User: The target is gamma-glutamylcyclotransferase from Persicimonas caeni.

Target sequence: MTVRTEQMTRLFVYGTLRPSESRWPAIEEFVARAEPAKLEGFRMHALPEGYPAIEPGQGEVIGTLLHLEPALVVAALAKADQIEGYIEGSPDSLYERVVVDVGGADAYTYVYHPNRRDHLHTRGRLIESGDWLNRG

Starting nanobody, numbered sequentially along its chain: EVQLVESGGGVVQPGGSLRLSCAASGSLFRITLAAWYRQAPGKQRELVALITKSGIISSADSVKGRFTISRVNAKDTVYLQMNSLRPEDTALYYCYMRTFDGIRAFEYWGQGTLVTVSS

Here is the predicted structure of the unmutated complex.
């Protein structure tokens, strides 16, 4: 079976872009539906800058799976990329937008850029719950 | 209880113009997106154009350059200006609005206004 390129409309958010969080107003207009979700195989740290970051590792991340309005996906990702500091191909990006499996479905999410892992490991605090909204 | 009411439909010759209007019968809280959809006989409903709260617009390729969606600030009124109409634009046109209260999305549909383009 040949996999055809289809527009990805799913975005997993776990921090400031979650509904009711500080950056939600910037993307809310692009969202058709939102549901609770978990991302396996990642762990979360709280950064002193006041936001979370995730990287591959043992654990699960609690978040929200956003289903973006199909006609607005390009605009939605452009806005989210701006917020997350992702510039395609740039080693200076703050986060990298990647495709992950969320409950059996592919979704975009933002992981901390690998070039910044020293900052994450020296200045970050592991969030044992995996949930930004329950960060102790 | 809130109803979307479309108006402006009718019969027009090819090349003509129509302006569709849609208003909510009451106040809708936190409209994040408004749109027009259409459905021709025997076909699935399709998006014609949408406009977000911040004014971002998307239109179907089949209507780009001919149809313009707009909204009136401070009112829950949405318009579709349809120019250079073609027989294939014949359809029932539906107004759509979506609200989001930060947790749940609510969808509102009008009953439709008929546009017939015939020579």

All structures and binding effects here are predictions, so they may be mistaken.

I'm deciding whether to order the nanobody with K53R and R98W. Does it bind better or worse than the start?

Expert: Far worse by prediction, with no reliable pose. Originally, K53 in CDR2 makes a backbone hydrogen bond to target E29, while R98 in CDR3 rests against target A32 and forms a salt bridge with target E69. Tryptophan cannot supply that charge, a plausible cause, though K53R may contribute. The start remains the working design.

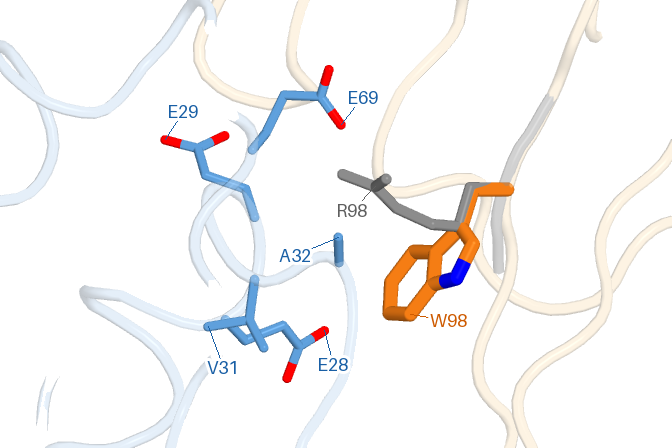
R98W laid onto the earlier pose near target E28, E29, V31, A32 and E69, with the old side chain gray, the new one orange and target residues blue. Only one of the repeated predictions is pictured each time, with dashes for its possible hydrogen bonds; the text goes by what most predictions agree on, which may be fewer bonds.

User: Do L33G, L50Y and G102R improve affinity?

Expert: No, predicted affinity drops sharply, and the model cannot place the binder with confidence. L50 in CDR2 sits against target E69 and L72, where tyrosine may be too large. L33 in CDR1 grazes those residues and target E29, and G102 in CDR3 skims target P19, S20 and W24. Any of the changes could be responsible, and none is kept.

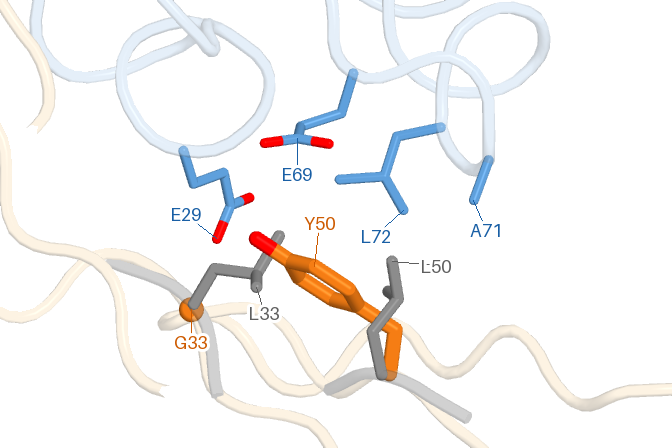
L50Y and L33G beside target E29, E69, A71 and L72.

User: Is T32N with S54A an upgrade?

Expert: No, a predicted downgrade, so the start stays. T32 in CDR1 lies against target E28 and E29, which asparagine only brushes. Alanine at 54 in CDR2 keeps the backbone hydrogen bond to target E29 but lacks serine's hydroxyl bond, and binder K53 loses its bond too. New CDR3 contacts with target P19, R33 and P36 apparently cannot compensate.

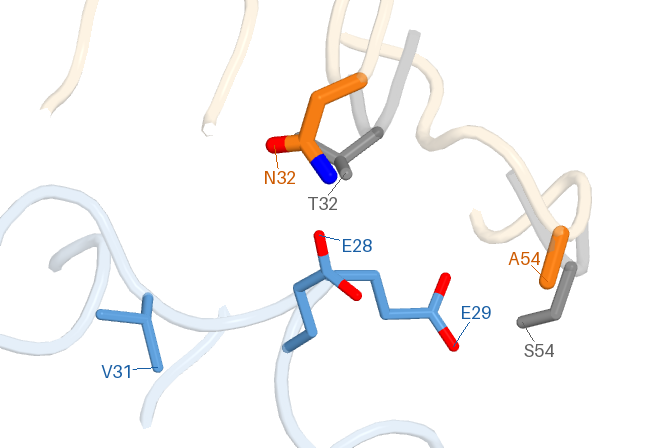
T32N and S54A near target E28, E29 and V31.

User: Would T52K with F100Y bind better or worse?

Expert: Much worse in the prediction, which gives no dependable pose. T52 in CDR2 hydrogen-bonds to target E29 and nestles against target L72, a fit that a long lysine may spoil despite its favorable charge. F100 in CDR3 leans on target W24, where tyrosine would add a polar hydroxyl. Both changes are dropped.

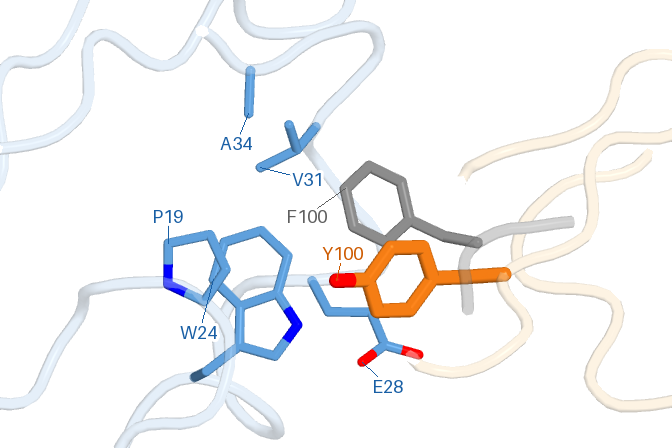
F100Y laid onto the earlier pose among target P19, W24, E28, V31 and A34.

User: Does T32H with L50Y raise affinity?

Expert: No, computed affinity falls steeply and the pose is uncertain, so neither is kept. Both put rings where smaller side chains meet the target, T32 at target E28 and E29, and L50 at target E69 and L72. L50Y recurs from an earlier loss, which suggests crowding without clearing histidine.

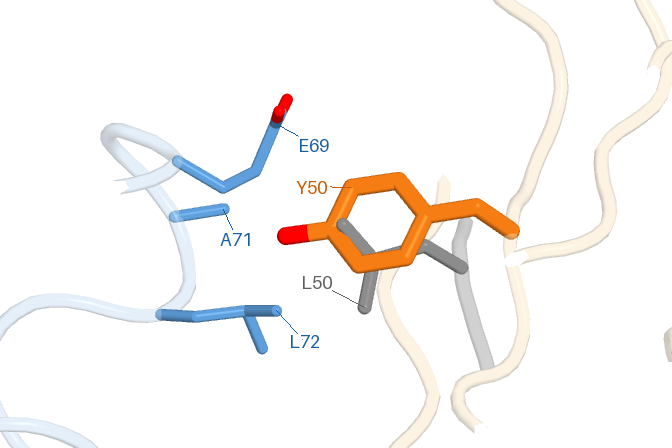
L50Y beside target E69, A71 and L72.

User: Is R30G with T32K an upgrade?

Expert: Yes, a predicted upgrade, and it becomes the working design. Glycine gives up the salt bridge from R30 in CDR1 to target E28, but K32 takes it over while still lying against target E28 and E29. Binder I103 in CDR3 also gains contact with target E35, P36 and T64. Lysine suits the acidic patch, though either change could drive the gain.

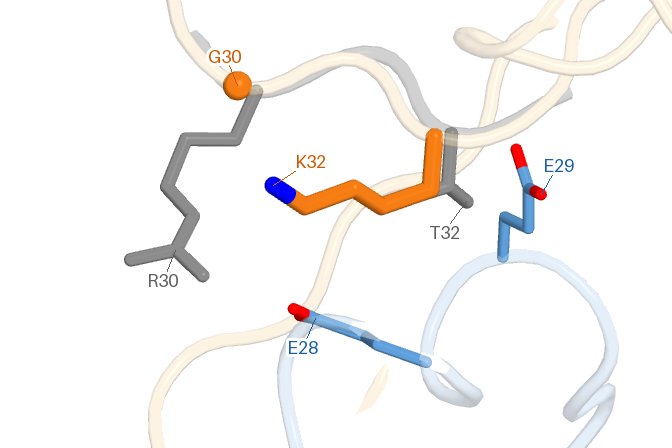
T32K and R30G with target E28 and E29.

User: Do I31M and D101E bind better or worse than that working design?

Expert: Better; predicted binding improves, and both carry forward. Neither position 31 in CDR1 nor 101 in CDR3 touches the target consistently, before or after, and binder K32 even loses its salt bridge to target E28. The contacts do not explain this gain.

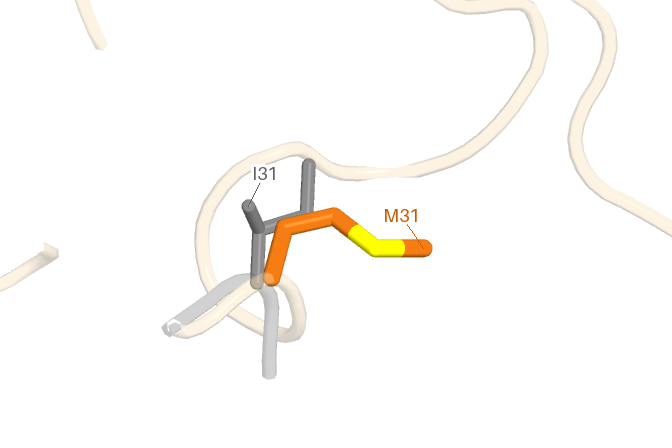
I31M, with no target residue close enough to draw.

User: Is affinity higher with S54F and R98S?

Expert: No, it is predicted to be far lower, so both are discarded. Binder R98 hydrogen-bonds to the backbone of target V31, rests on target A32 and pairs with target E69; serine holds none of these. F54 touches target E29 but loses serine's hydrogen bonds. The pose shifts and binder K53 lets go of that glutamate, consistent with weakening both polar anchors.

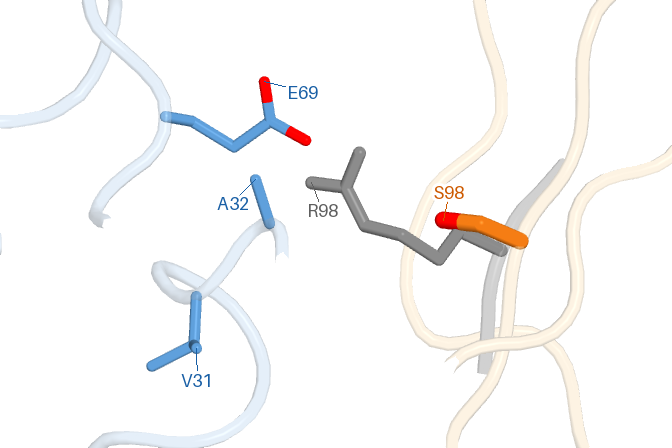
R98S near target V31, A32 and E69.

User: Is K32T with R104L an upgrade?

Expert: No, more of a sidegrade in the prediction, and the working design stands. Threonine lies against target E28 and E29 as lysine does, and position 104 in CDR3 makes no lasting contact either way. Binder F100 slips off target E28. Position 32 seems not to need a positive charge here.

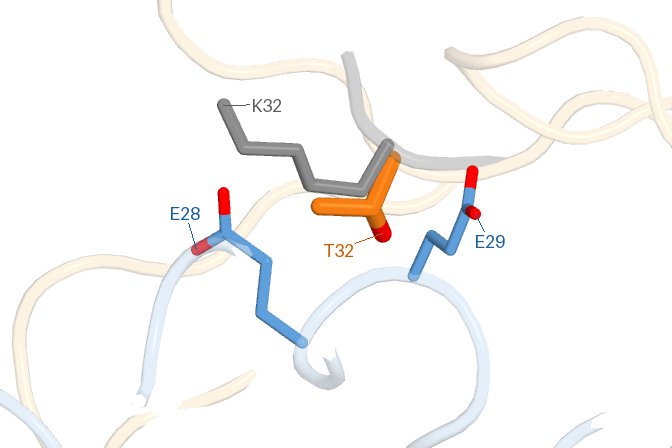
K32T beside target E28 and E29.

User: If I order S58A with R98Y, should I expect better or worse binding?

Expert: Far worse predicted binding, without a trustworthy pose, so neither stays. S58 in CDR2 only grazes target A71 in the working design. Tyrosine at 98 cannot reproduce arginine's salt bridge to target E69, which looks like the larger sacrifice.

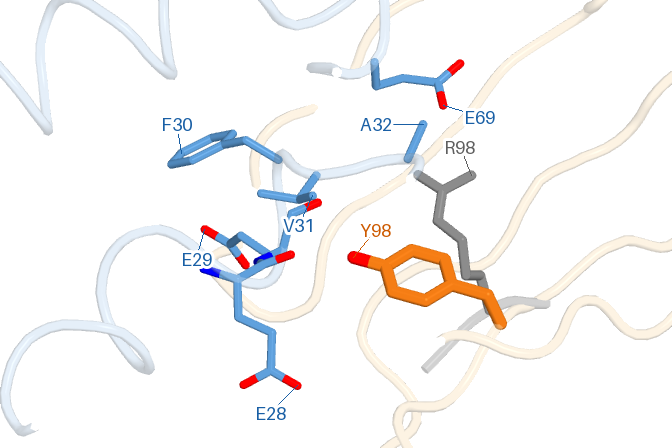
R98Y laid onto the earlier pose near target E28 through A32 and E69.

User: Do L50F and I103G help affinity?

Expert: No, modelled affinity drops heavily and no clear pose emerges. Glycine removes the side chain that I103 spreads across target A34, E35, P36 and T64, while phenylalanine puts another ring beside target E69 and L72. Lost packing, crowding or both could explain it. Both are set aside.

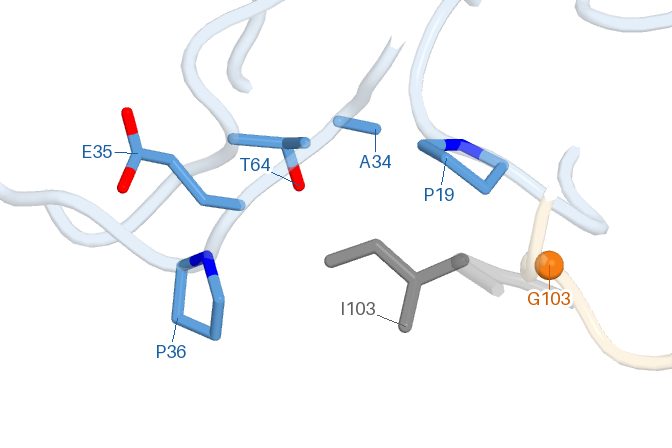
I103G near target P19, A34, E35, P36 and T64.

User: Are S58V, R98I and I103M an upgrade together?

Expert: No, a large predicted downgrade with an unresolved pose, so none is adopted. Isoleucine at 98 has no charge for target E69 and no side-chain donor for the backbone of target V31. Valine adds bulk near target A71, and methionine replaces the branched I103 at target A34 through P36. Their separate effects are unknown.

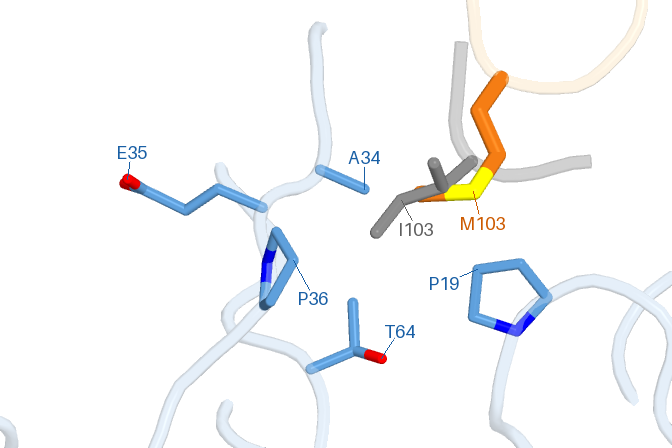
I103M near target P19, A34, E35, P36 and T64.

User: Does R98H with G102D bind better or worse?

Expert: Much worse, as predicted here, and the working design is unchanged. H98 still touches target A32 and hydrogen-bonds to its backbone, but loses the bonds to target V31 and E69. D102 gains a hydrogen bond to target S20, while binder I103 leaves target T64. Histidine, shorter and mostly neutral, appears a poor substitute for arginine, though aspartate may also cost something.

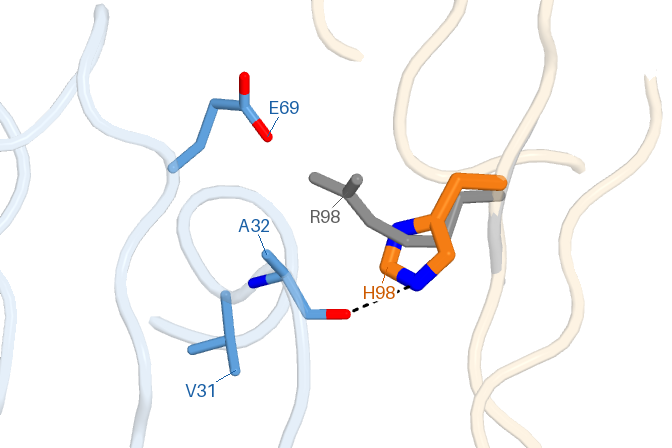
R98H beside target V31, A32 and E69.

User: Can S54T and G102Y improve affinity?

Expert: No, predicted affinity drops, so neither carries forward. T54 keeps serine's hydrogen bonds to target E29 and adds packing, Y102 settles against target P19 and S20, and binder K32 regains its bridge to target E28. These added contacts leave the loss unexplained; one possibility is that the loop needs glycine's flexibility.

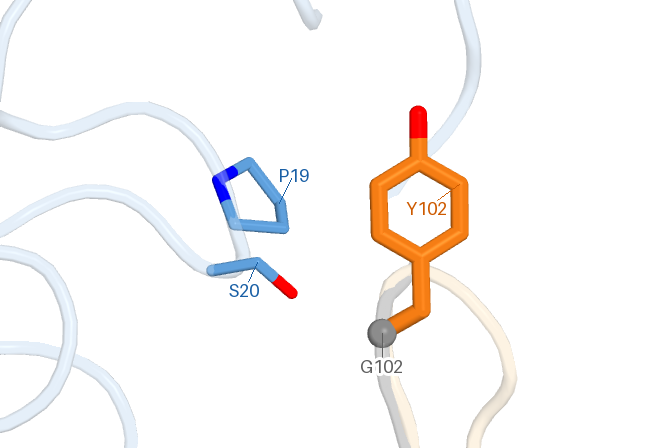
G102Y against target P19 and S20.

User: Is the combination of K32T, A34L and F106L an upgrade?

Expert: Yes, an upgrade by prediction, and it is the new working design. T32 preserves the contact with target E28 and E29. Binder positions 34 in CDR1 and 106 in CDR3 make no persistent target contact before or after. Since K32T was part of a neutral step earlier, the leucines may help by shaping the loops, but that is only an inference.

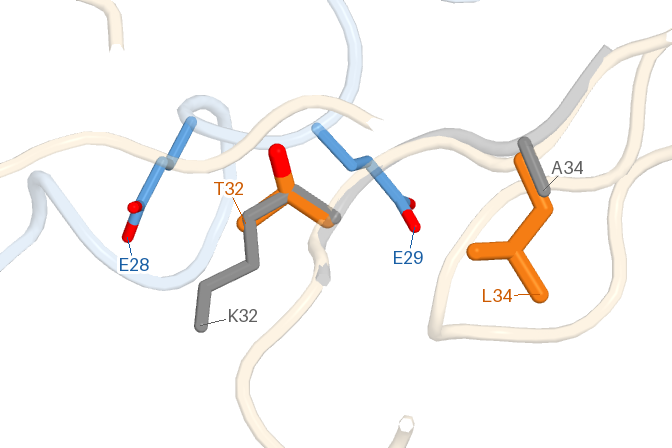
K32T and A34L, shown with target E28 and E29.

User: Would I56F with R98Y bind better or worse than this one?

Expert: Far worse in the model, with no convincing pose, so both are left out. I56 in CDR2 rests against target F30, and a larger ring may not fit there. R98Y again removes the arginine that holds target V31 and E69, making it the likelier culprit.

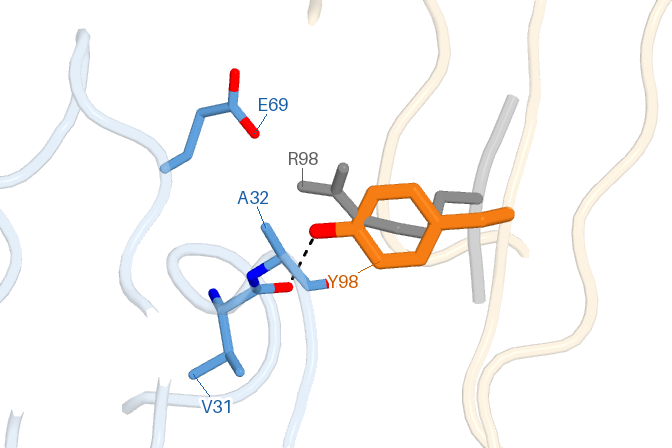
R98Y near target V31, A32 and E69.

User: Do L33Q, S54T and I103L improve affinity?

Expert: No, expected affinity falls a long way, and none is kept. Q33 only skims target E29, E69 and L72, and T54 retains the hydrogen bonds to target E29. L103 keeps target P19, A34 and P36 but loses E35 and T64, while binder F100 leaves target E28. Looser CDR3 packing may contribute, as may a polar glutamine near target L72.

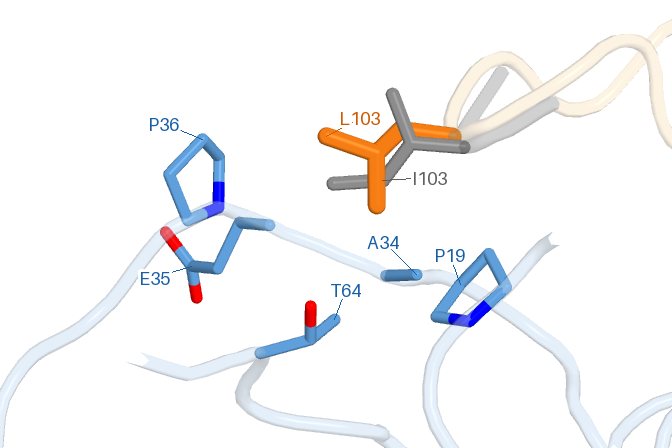
I103L among target P19, A34, E35, P36 and T64.

User: Which design is best overall, and what does this target want?

Expert: The working design carrying R30G, I31M, A34L, D101E and F106L, with position 32 back to threonine. It is predicted to bind far better than the start, with a confidently modelled interface.

Final sequence: EVQLVESGGGVVQPGGSLRLSCAASGSLFGMTLLAWYRQAPGKQRELVALITKSGIISSADSVKGRFTISRVNAKDTVYLQMNSLRPEDTALYYCYMRTFEGIRALEYWGQGTLVTVSS

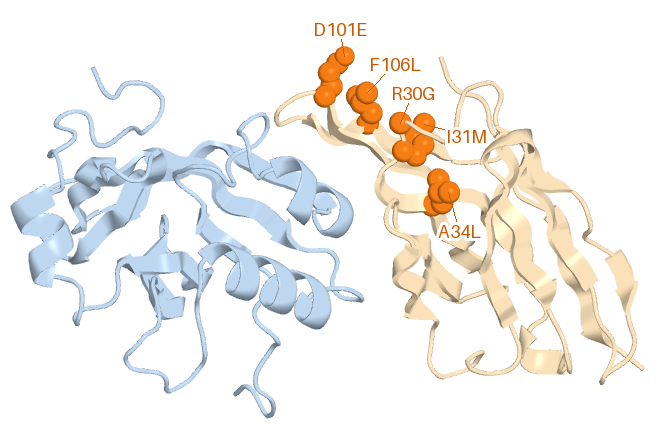
The final complex, with the target pale blue, the binder pale orange and side chains that differ from the start as orange spheres.

The predictions favor arginine at binder position 98, reaching target E69 and the backbone of target V31; every step replacing it fares far worse. They favor small hydroxyl side chains at 52 and 54, which join the K53 backbone in holding target E29, and threonine or lysine at 32 against target E28 and E29.

Around these polar anchors, they favor well-fitted hydrophobic side chains: L50 against target L72, I56 against target F30, F100 against target W24, E28, V31 and R33, and I103 across target P19, A34, E35, P36 and T64.

They argue against rings at 50, losing the hydroxyl at 54, and replacing G102 or I103, although every step combines changes, so individual blame is uncertain. The retained changes all lie at positions without lasting target contact in the final design, so the predictions favor preserving the anchors and varying the residues around them.